# Designing a nanobody against GrlR

Target, the negative regulator GrlR from Enterobacterales: MKDGIYKLIFNTNVNRNGMLNGILTVRDGRINGGDYVCYYKGKVSGSTAEVKSVPHNKHDTNAFNGHSPVDLELRIEEHGAAYLFKGNVVGDRSNEIHGELHFLSDLA

Starting nanobody, numbered sequentially along the chain: QVQLQESGGGLVQAGGSLRLSCAASGSVSSLYTLTWYRQAPGKQREWVATMFTDGLIGYASSVEGRFTLSRDNAKNTVYLQMNSLKPEDTAVYYCNLYQDDENYWGQGTQVTVSS

Folding the sequences together gives this model.
């Protein structure tokens, strides 16, 4: 993936309230970011990524309707100026996530 | 505000085809994401396919190669062409439109695939 700041738009198969959004950065294959409820950290390697999502807001549930950190295994596909991803919670293929990443800016 | 109406569902034999439509009306932006989901009885809602803001398309692995999204910009309508249908494709299909950090939902259309 190109280094930069990305708009994240995503959902899960268990969240019934529609698409969610967040922000993340990519630097040398390292992912860092967050949304209103969770922060993220992870790695991109080729067409795959491993991401940990960790709650920082105790008053809300994460996109999987829980309060605990989740480990995600993702596949990523480049399409023009954007990336699509899909995947699942590690160890629980029934909890699925999908979304898009849109380049916003170069890193500082 | 945006209103969505799904149509095109019905009963079809396995191996057959259907085309679903999601027609959007109201204050529809030129920058929206449109997603099809489906939910079978007793199961969790499942992502099917998304058309992203720039026309980029993603499919769930269970439908890739069989389902195709397309858009008619003049009608603010997104189509889901479903080919080679299987009984496991039986579900209520919902469209979701996301624009300006807001989500809009349709009421759903039933697809039933008989063996």

All structures and mutation effects described here are computed predictions, not measurements.

## Step 1: D54S/L56G

Under D54S/L56G, the interface is predicted to become much stronger. In the binder's CDR2, D54 only grazes target A82, and L56 rests against target H79 and L84. Afterwards, S54 hydrogen-bonds to target E100 through backbone and side chain, and the G56 backbone bonds to H79. Removing a negative charge near E100 and letting the loop approach closely may both help. This variant becomes the template, the best design so far, on which further mutations are made.

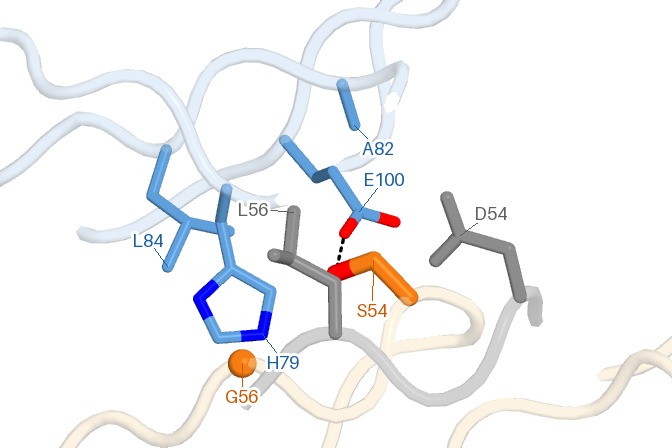
D54S/L56G beside target H79, A82, L84 and E100, with old side chains in gray, new ones in orange and target residues in blue. Throughout, dashed lines are the polar contacts of just the one model drawn; the discussion ignores those that don't recur across predictions.

## Step 2: T50Q/S54G

The predicted interaction suffers with T50Q/S54G. In CDR2, Q50 only brushes the target, where T50 made no lasting contact. G54 gives up the serine's bonds to target E100, and binder G56 loses its bond to target H79. A loosened loop is a plausible cause, though Q50 may contribute. The template stays.

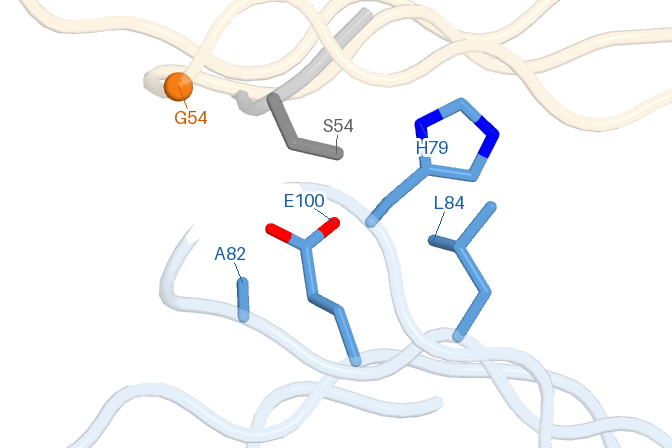
S54G near target H79, A82, L84 and E100.

## Step 3: F52R/Y98D

The call for F52R/Y98D is that predicted binding is sharply down. In the template, F52 of CDR2 lies against target M19, L84, G99 and E100, while Y98 of CDR3 covers target I9 and M19 and hydrogen-bonds to N21. The variant has no reliable placement on the target and is dropped. Putting charges on this partly hydrophobic surface is probably costly.

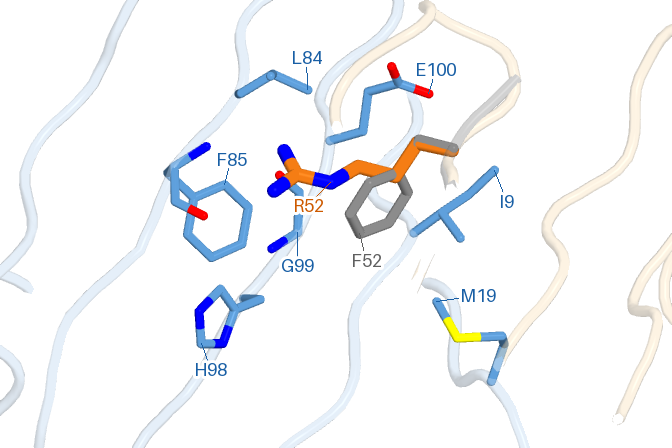
F52R, overlaid on the template's pose, with target I9, M19, L84, F85, H98, G99 and E100.

## Step 4: Y98V/N103M

With Y98V/N103M in place, the target is expected to be engaged far worse than by the template, and again no dependable complex emerges. Valine lacks the reach and hydroxyl of binder Y98. Methionine lacks the amide of CDR3's N103, which sits against target G18 and bonds to the M19 backbone. Either loss could matter, and neither mutation is kept.

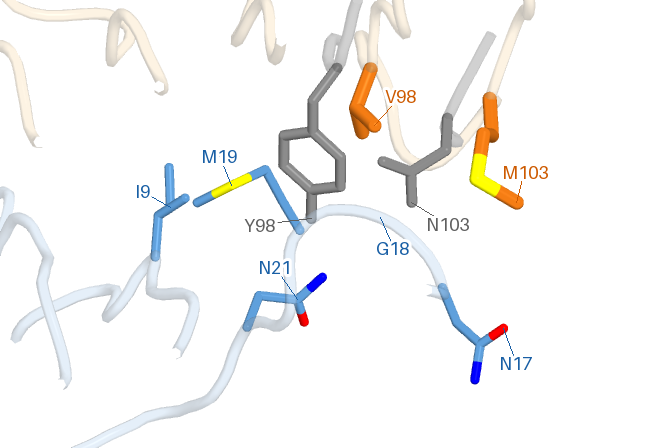
Y98V/N103M with target I9, N17, G18, M19 and N21.

## Step 5: Y98H/N103D

Y98H/N103D is predicted to weaken binding, so the template stands. Binder H98 still contacts target M19 and N21 but no longer reaches I9. D103 keeps the asparagine's contacts, while framework W105 leaves target G18. The smaller ring may cover too little hydrophobic surface, although the added charge at 103 could also be responsible.

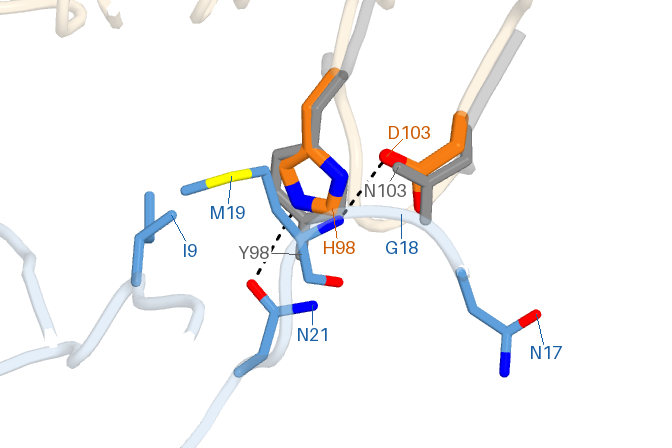
Y98H/N103D with target I9, N17, G18, M19 and N21.

## Step 6: F52L

Predicted affinity after F52L stands below that of the template. Binder L52 still touches target L84 and E100 but loses M19 and G99, and neighboring S54 loses a bond to E100. New contacts from framework Y37 to target H98 apparently do not compensate. In this setting leucine seems to fill the site less well, and F52 is retained.

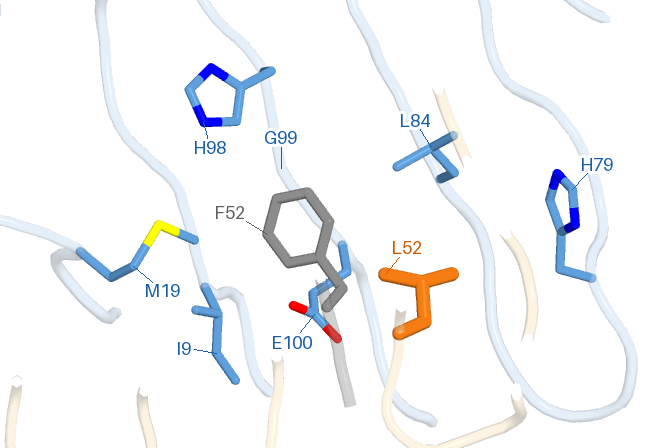
F52L among target I9, M19, H79, L84, H98, G99 and E100.

## Step 7: Y59H

Under Y59H, the modelled interface becomes neither stronger nor weaker. Y59 in CDR2 has no persistent target contact, whereas H59 bonds through its backbone to target K86. That bond needs no particular side chain and brings no evident gain, so the mutation is not adopted.

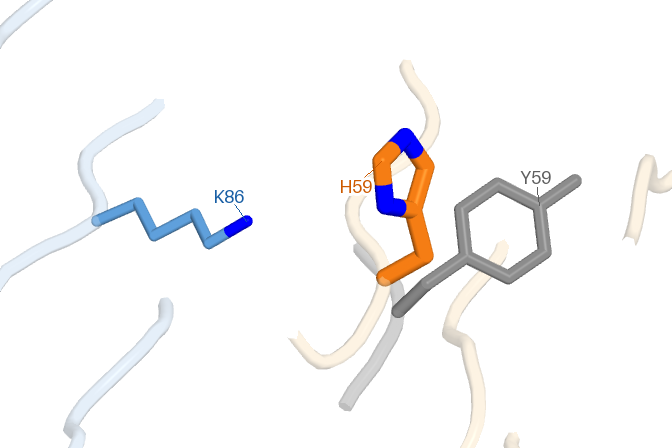
Y59H beside target K86.

## Step 8: N103K

The computed interaction suffers with N103K. Binder K103 preserves the contacts with target G18 and the M19 backbone and adds a bond to the N17 backbone, but binder W105 loses G18. The long, charged side chain may fit this loop less comfortably, despite the extra hydrogen bond. N103 stays.

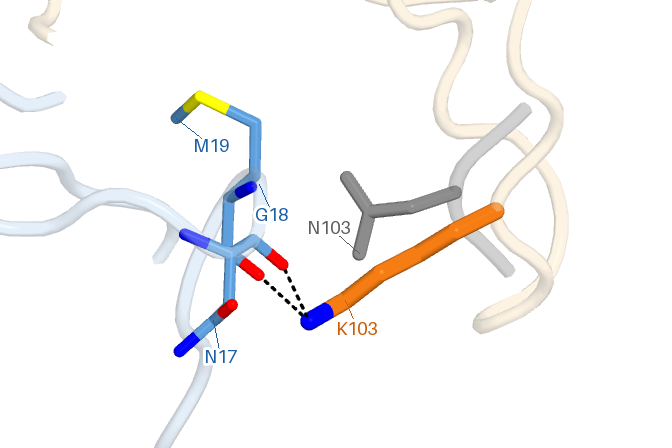
N103K against target N17, G18 and M19.

## Step 9: N96S/Y98R

For N96S/Y98R, predicted binding is down, and the template is unchanged. In CDR3, N96 lightly touches target G18 and M19, while S96 has no stable contact. R98 lies on target M19 and bonds to its backbone and to N21, but misses I9. As with histidine, polar bonds may not make up for the lost hydrophobic cover, though N96S clouds the comparison.

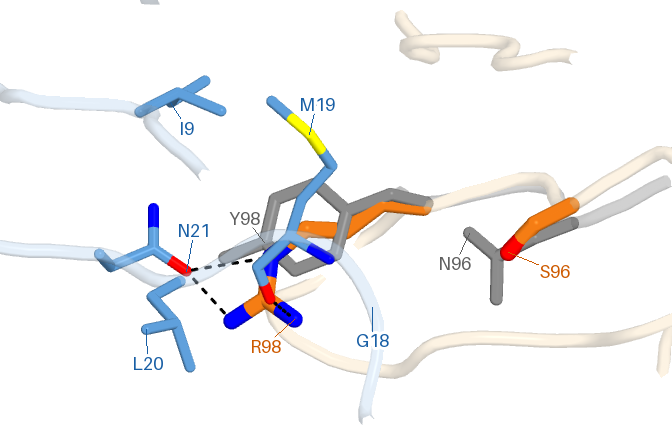
N96S/Y98R with target I9, G18, M19, L20 and N21.

## Step 10: T35I/D101E

With T35I/D101E, the target is expected to be engaged worse than by the template. I35 in CDR1 presses on target M19, which threonine only skimmed. E101 in CDR3 keeps the salt bridge to target K7 and adds a bond to N21. Elsewhere, binder T33, Q44 and S61 lose contacts with target M19, R16 and E96, respectively. The larger side chains may shift the fit, and both are discarded.

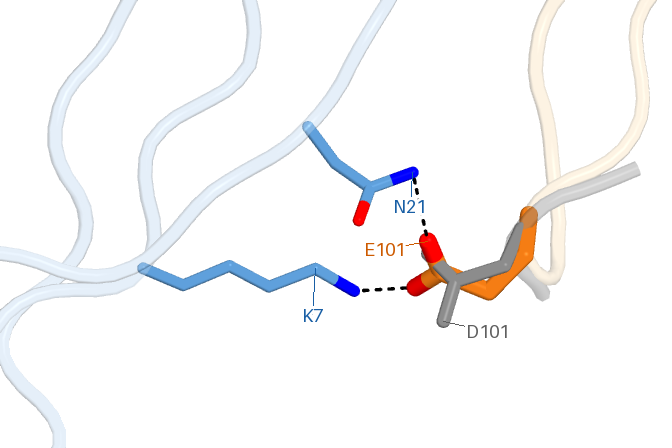
D101E near target K7 and N21.

## Step 11: F52Y/S54A

F52Y/S54A is predicted to leave binding essentially unchanged. Binder Y52 keeps the phenylalanine's packing and adds hydrogen bonds to target H98 and the G99 backbone. A54 retains the backbone bond to target E100 but has no hydroxyl to offer it. A gain and a loss may be cancelling, and the template stays.

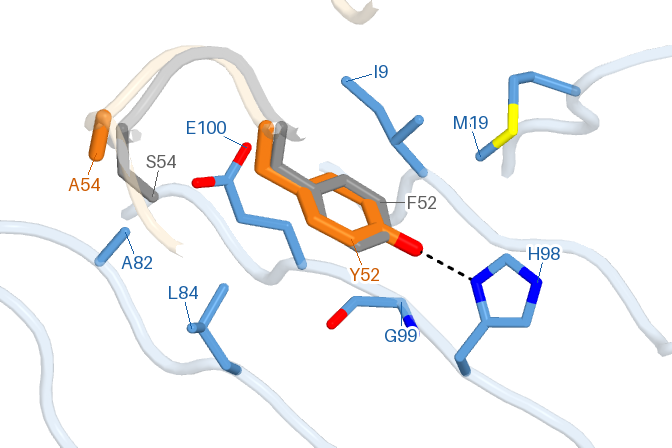
F52Y/S54A with target I9, M19, A82, L84, H98, G99 and E100.

## Step 12: S54V

Modelled affinity after S54V falls below the template's. Binder V54 contacts target A82 but loses the serine's bonds to E100, and the bond from binder G56 to target H79 disappears. Glycine showed the same losses while alanine kept the backbone bond to E100, suggesting that loop shape matters alongside the hydroxyl. S54 is kept.

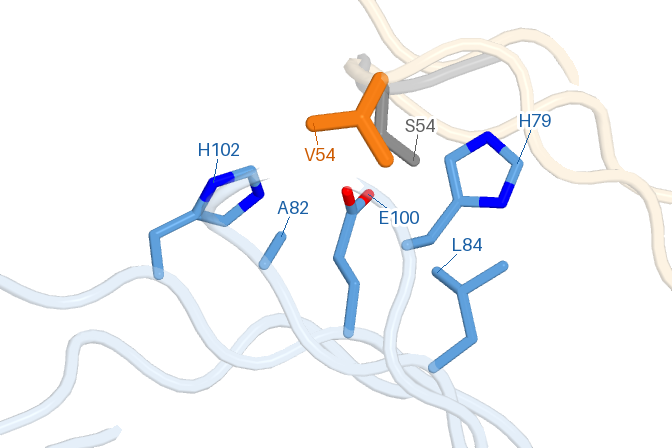
S54V near target H79, A82, L84, E100 and H102.

## Step 13: G58F

Under G58F, the interface is predicted to become much stronger. G58 in CDR2 has no side chain and no lasting target contact. F58 spreads across target L84, F85, K86 and H98, and binder F52 now reaches target I9. Burying this unused strand surface probably outweighs the lost bond between binder S61 and target E96. This variant is the new template.

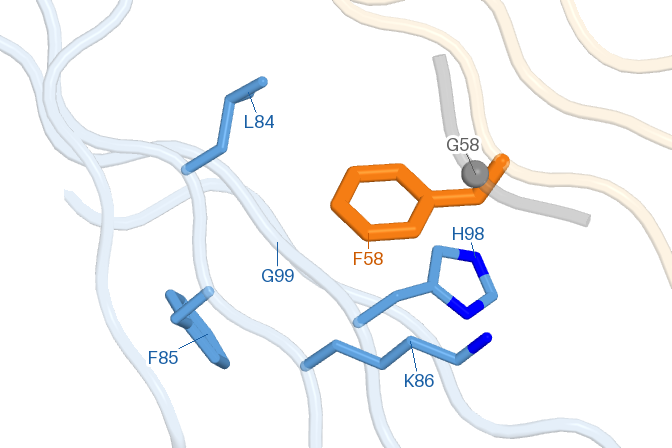
G58F against target L84, F85, K86, H98 and G99.

## Step 14: F52L/F58Y

The predicted interaction is about unaffected by F52L/F58Y. Binder L52 keeps target G99 and E100 but loses I9, M19 and H98. Y58 stays on target K86 and H98 and bonds to the F85 backbone, though it leaves L84. New contacts from binder T50 to target M19 and from Y37 to target G18 may help offset the losses. Leucine is thus tolerated here, unlike in step 6, but the template stays.

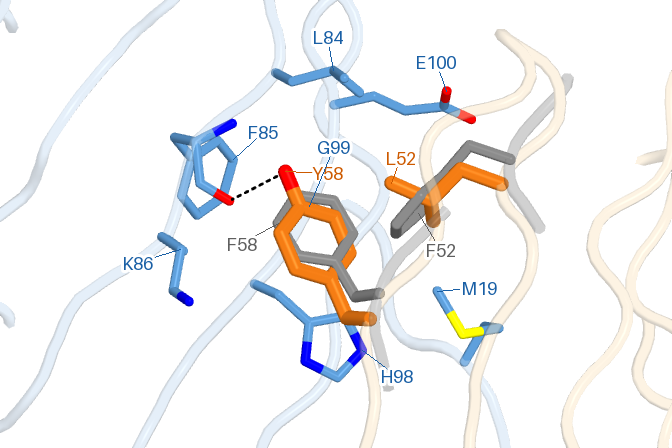
F52L/F58Y with target M19, L84, F85, K86, H98, G99 and E100.

## Step 15: T33V/F52Y

For T33V/F52Y, predicted binding is up. In CDR1, V33 settles on target M19, which threonine only grazed. Y52 keeps the ring's contacts, adds target L84 and hydrogen-bonds to the side chain and backbone of target H98. A nonpolar partner for methionine and a satisfied hydroxyl both make chemical sense, but neither is tested alone. Both enter the template.

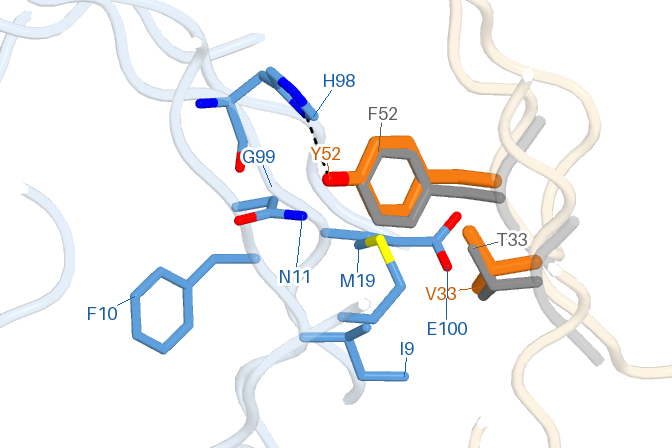
T33V/F52Y with target I9, F10, N11, M19, H98, G99 and E100.

## Step 16: Y52L/T53S

With Y52L/T53S, the target is expected to be engaged about as well as by the template. In CDR2, S53 preserves the threonine's bonds to target E100 and H102. L52 keeps only G99 and E100, and binder F58 loses target L84 and F85, while framework Y37 gains target R16 and G18. The contacts do not fully explain why so much lost packing costs so little. The template is retained.

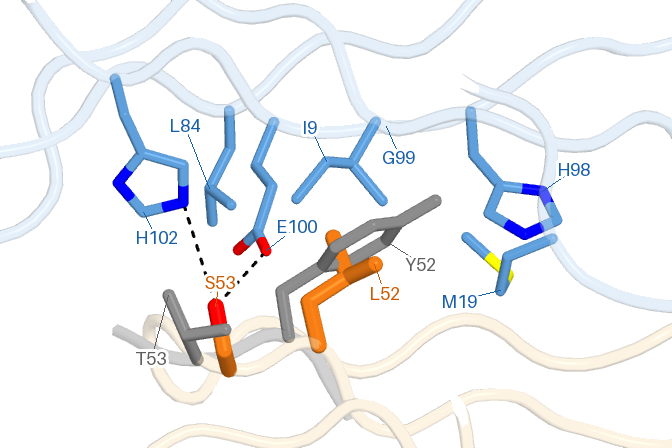
Y52L/T53S with target I9, M19, L84, H98, G99, E100 and H102.

## What GrlR wants from a binder

The best design carries T33V/F52Y/D54S/L56G/G58F. It has a confidently modelled interface and is predicted to bind far better than the start.

Final sequence: QVQLQESGGGLVQAGGSLRLSCAASGSVSSLYVLTWYRQAPGKQREWVATMYTSGGIFYASSVEGRFTLSRDNAKNTVYLQMNSLKPEDTAVYYCNLYQDDENYWGQGTQVTVSS

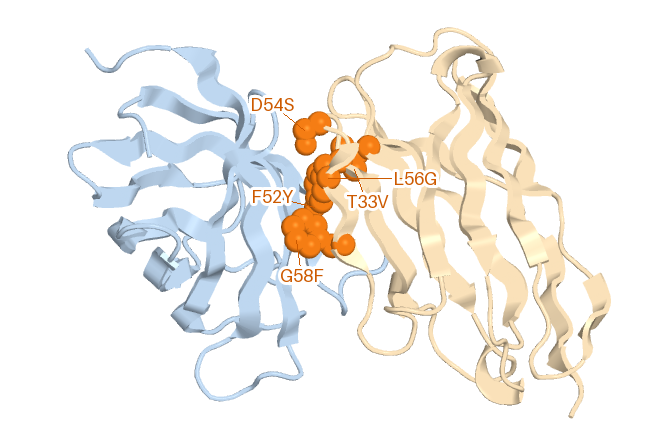
The final complex, with the target in pale blue, the binder in pale orange and side chains that differ from the start as orange spheres.

The predictions favor a CDR2 that combines hydrophobic cover with close hydrogen bonding. An aromatic ring at binder position 58, lying over target L84 to K86 and H98, gives the clearest gain from a single mutation. Tyrosine at 52, paired with valine at 33, suits the surface around target M19 and H98, although leucine at 52 is tolerated in the variants with a ring at 58. Small hydroxyl residues at 53 and 54 serve target E100, and glycine at 56 offers its backbone to H79.

In CDR3, the predictions favor keeping Y98 over target I9, M19 and N21, the compact N103 at G18 and M19, and D101 opposite K7. Framework Y37, Q44, R45, W47 and W105 also meet the target, mostly between N11 and G18, but are not varied.

The predictions argue against valine at 54 and lysine at 103. From paired mutations, they also caution against glycine at 54, a charge at 52 and any tested replacement of Y98. An extra hydrogen bond is not enough in itself, especially when packing is lost nearby.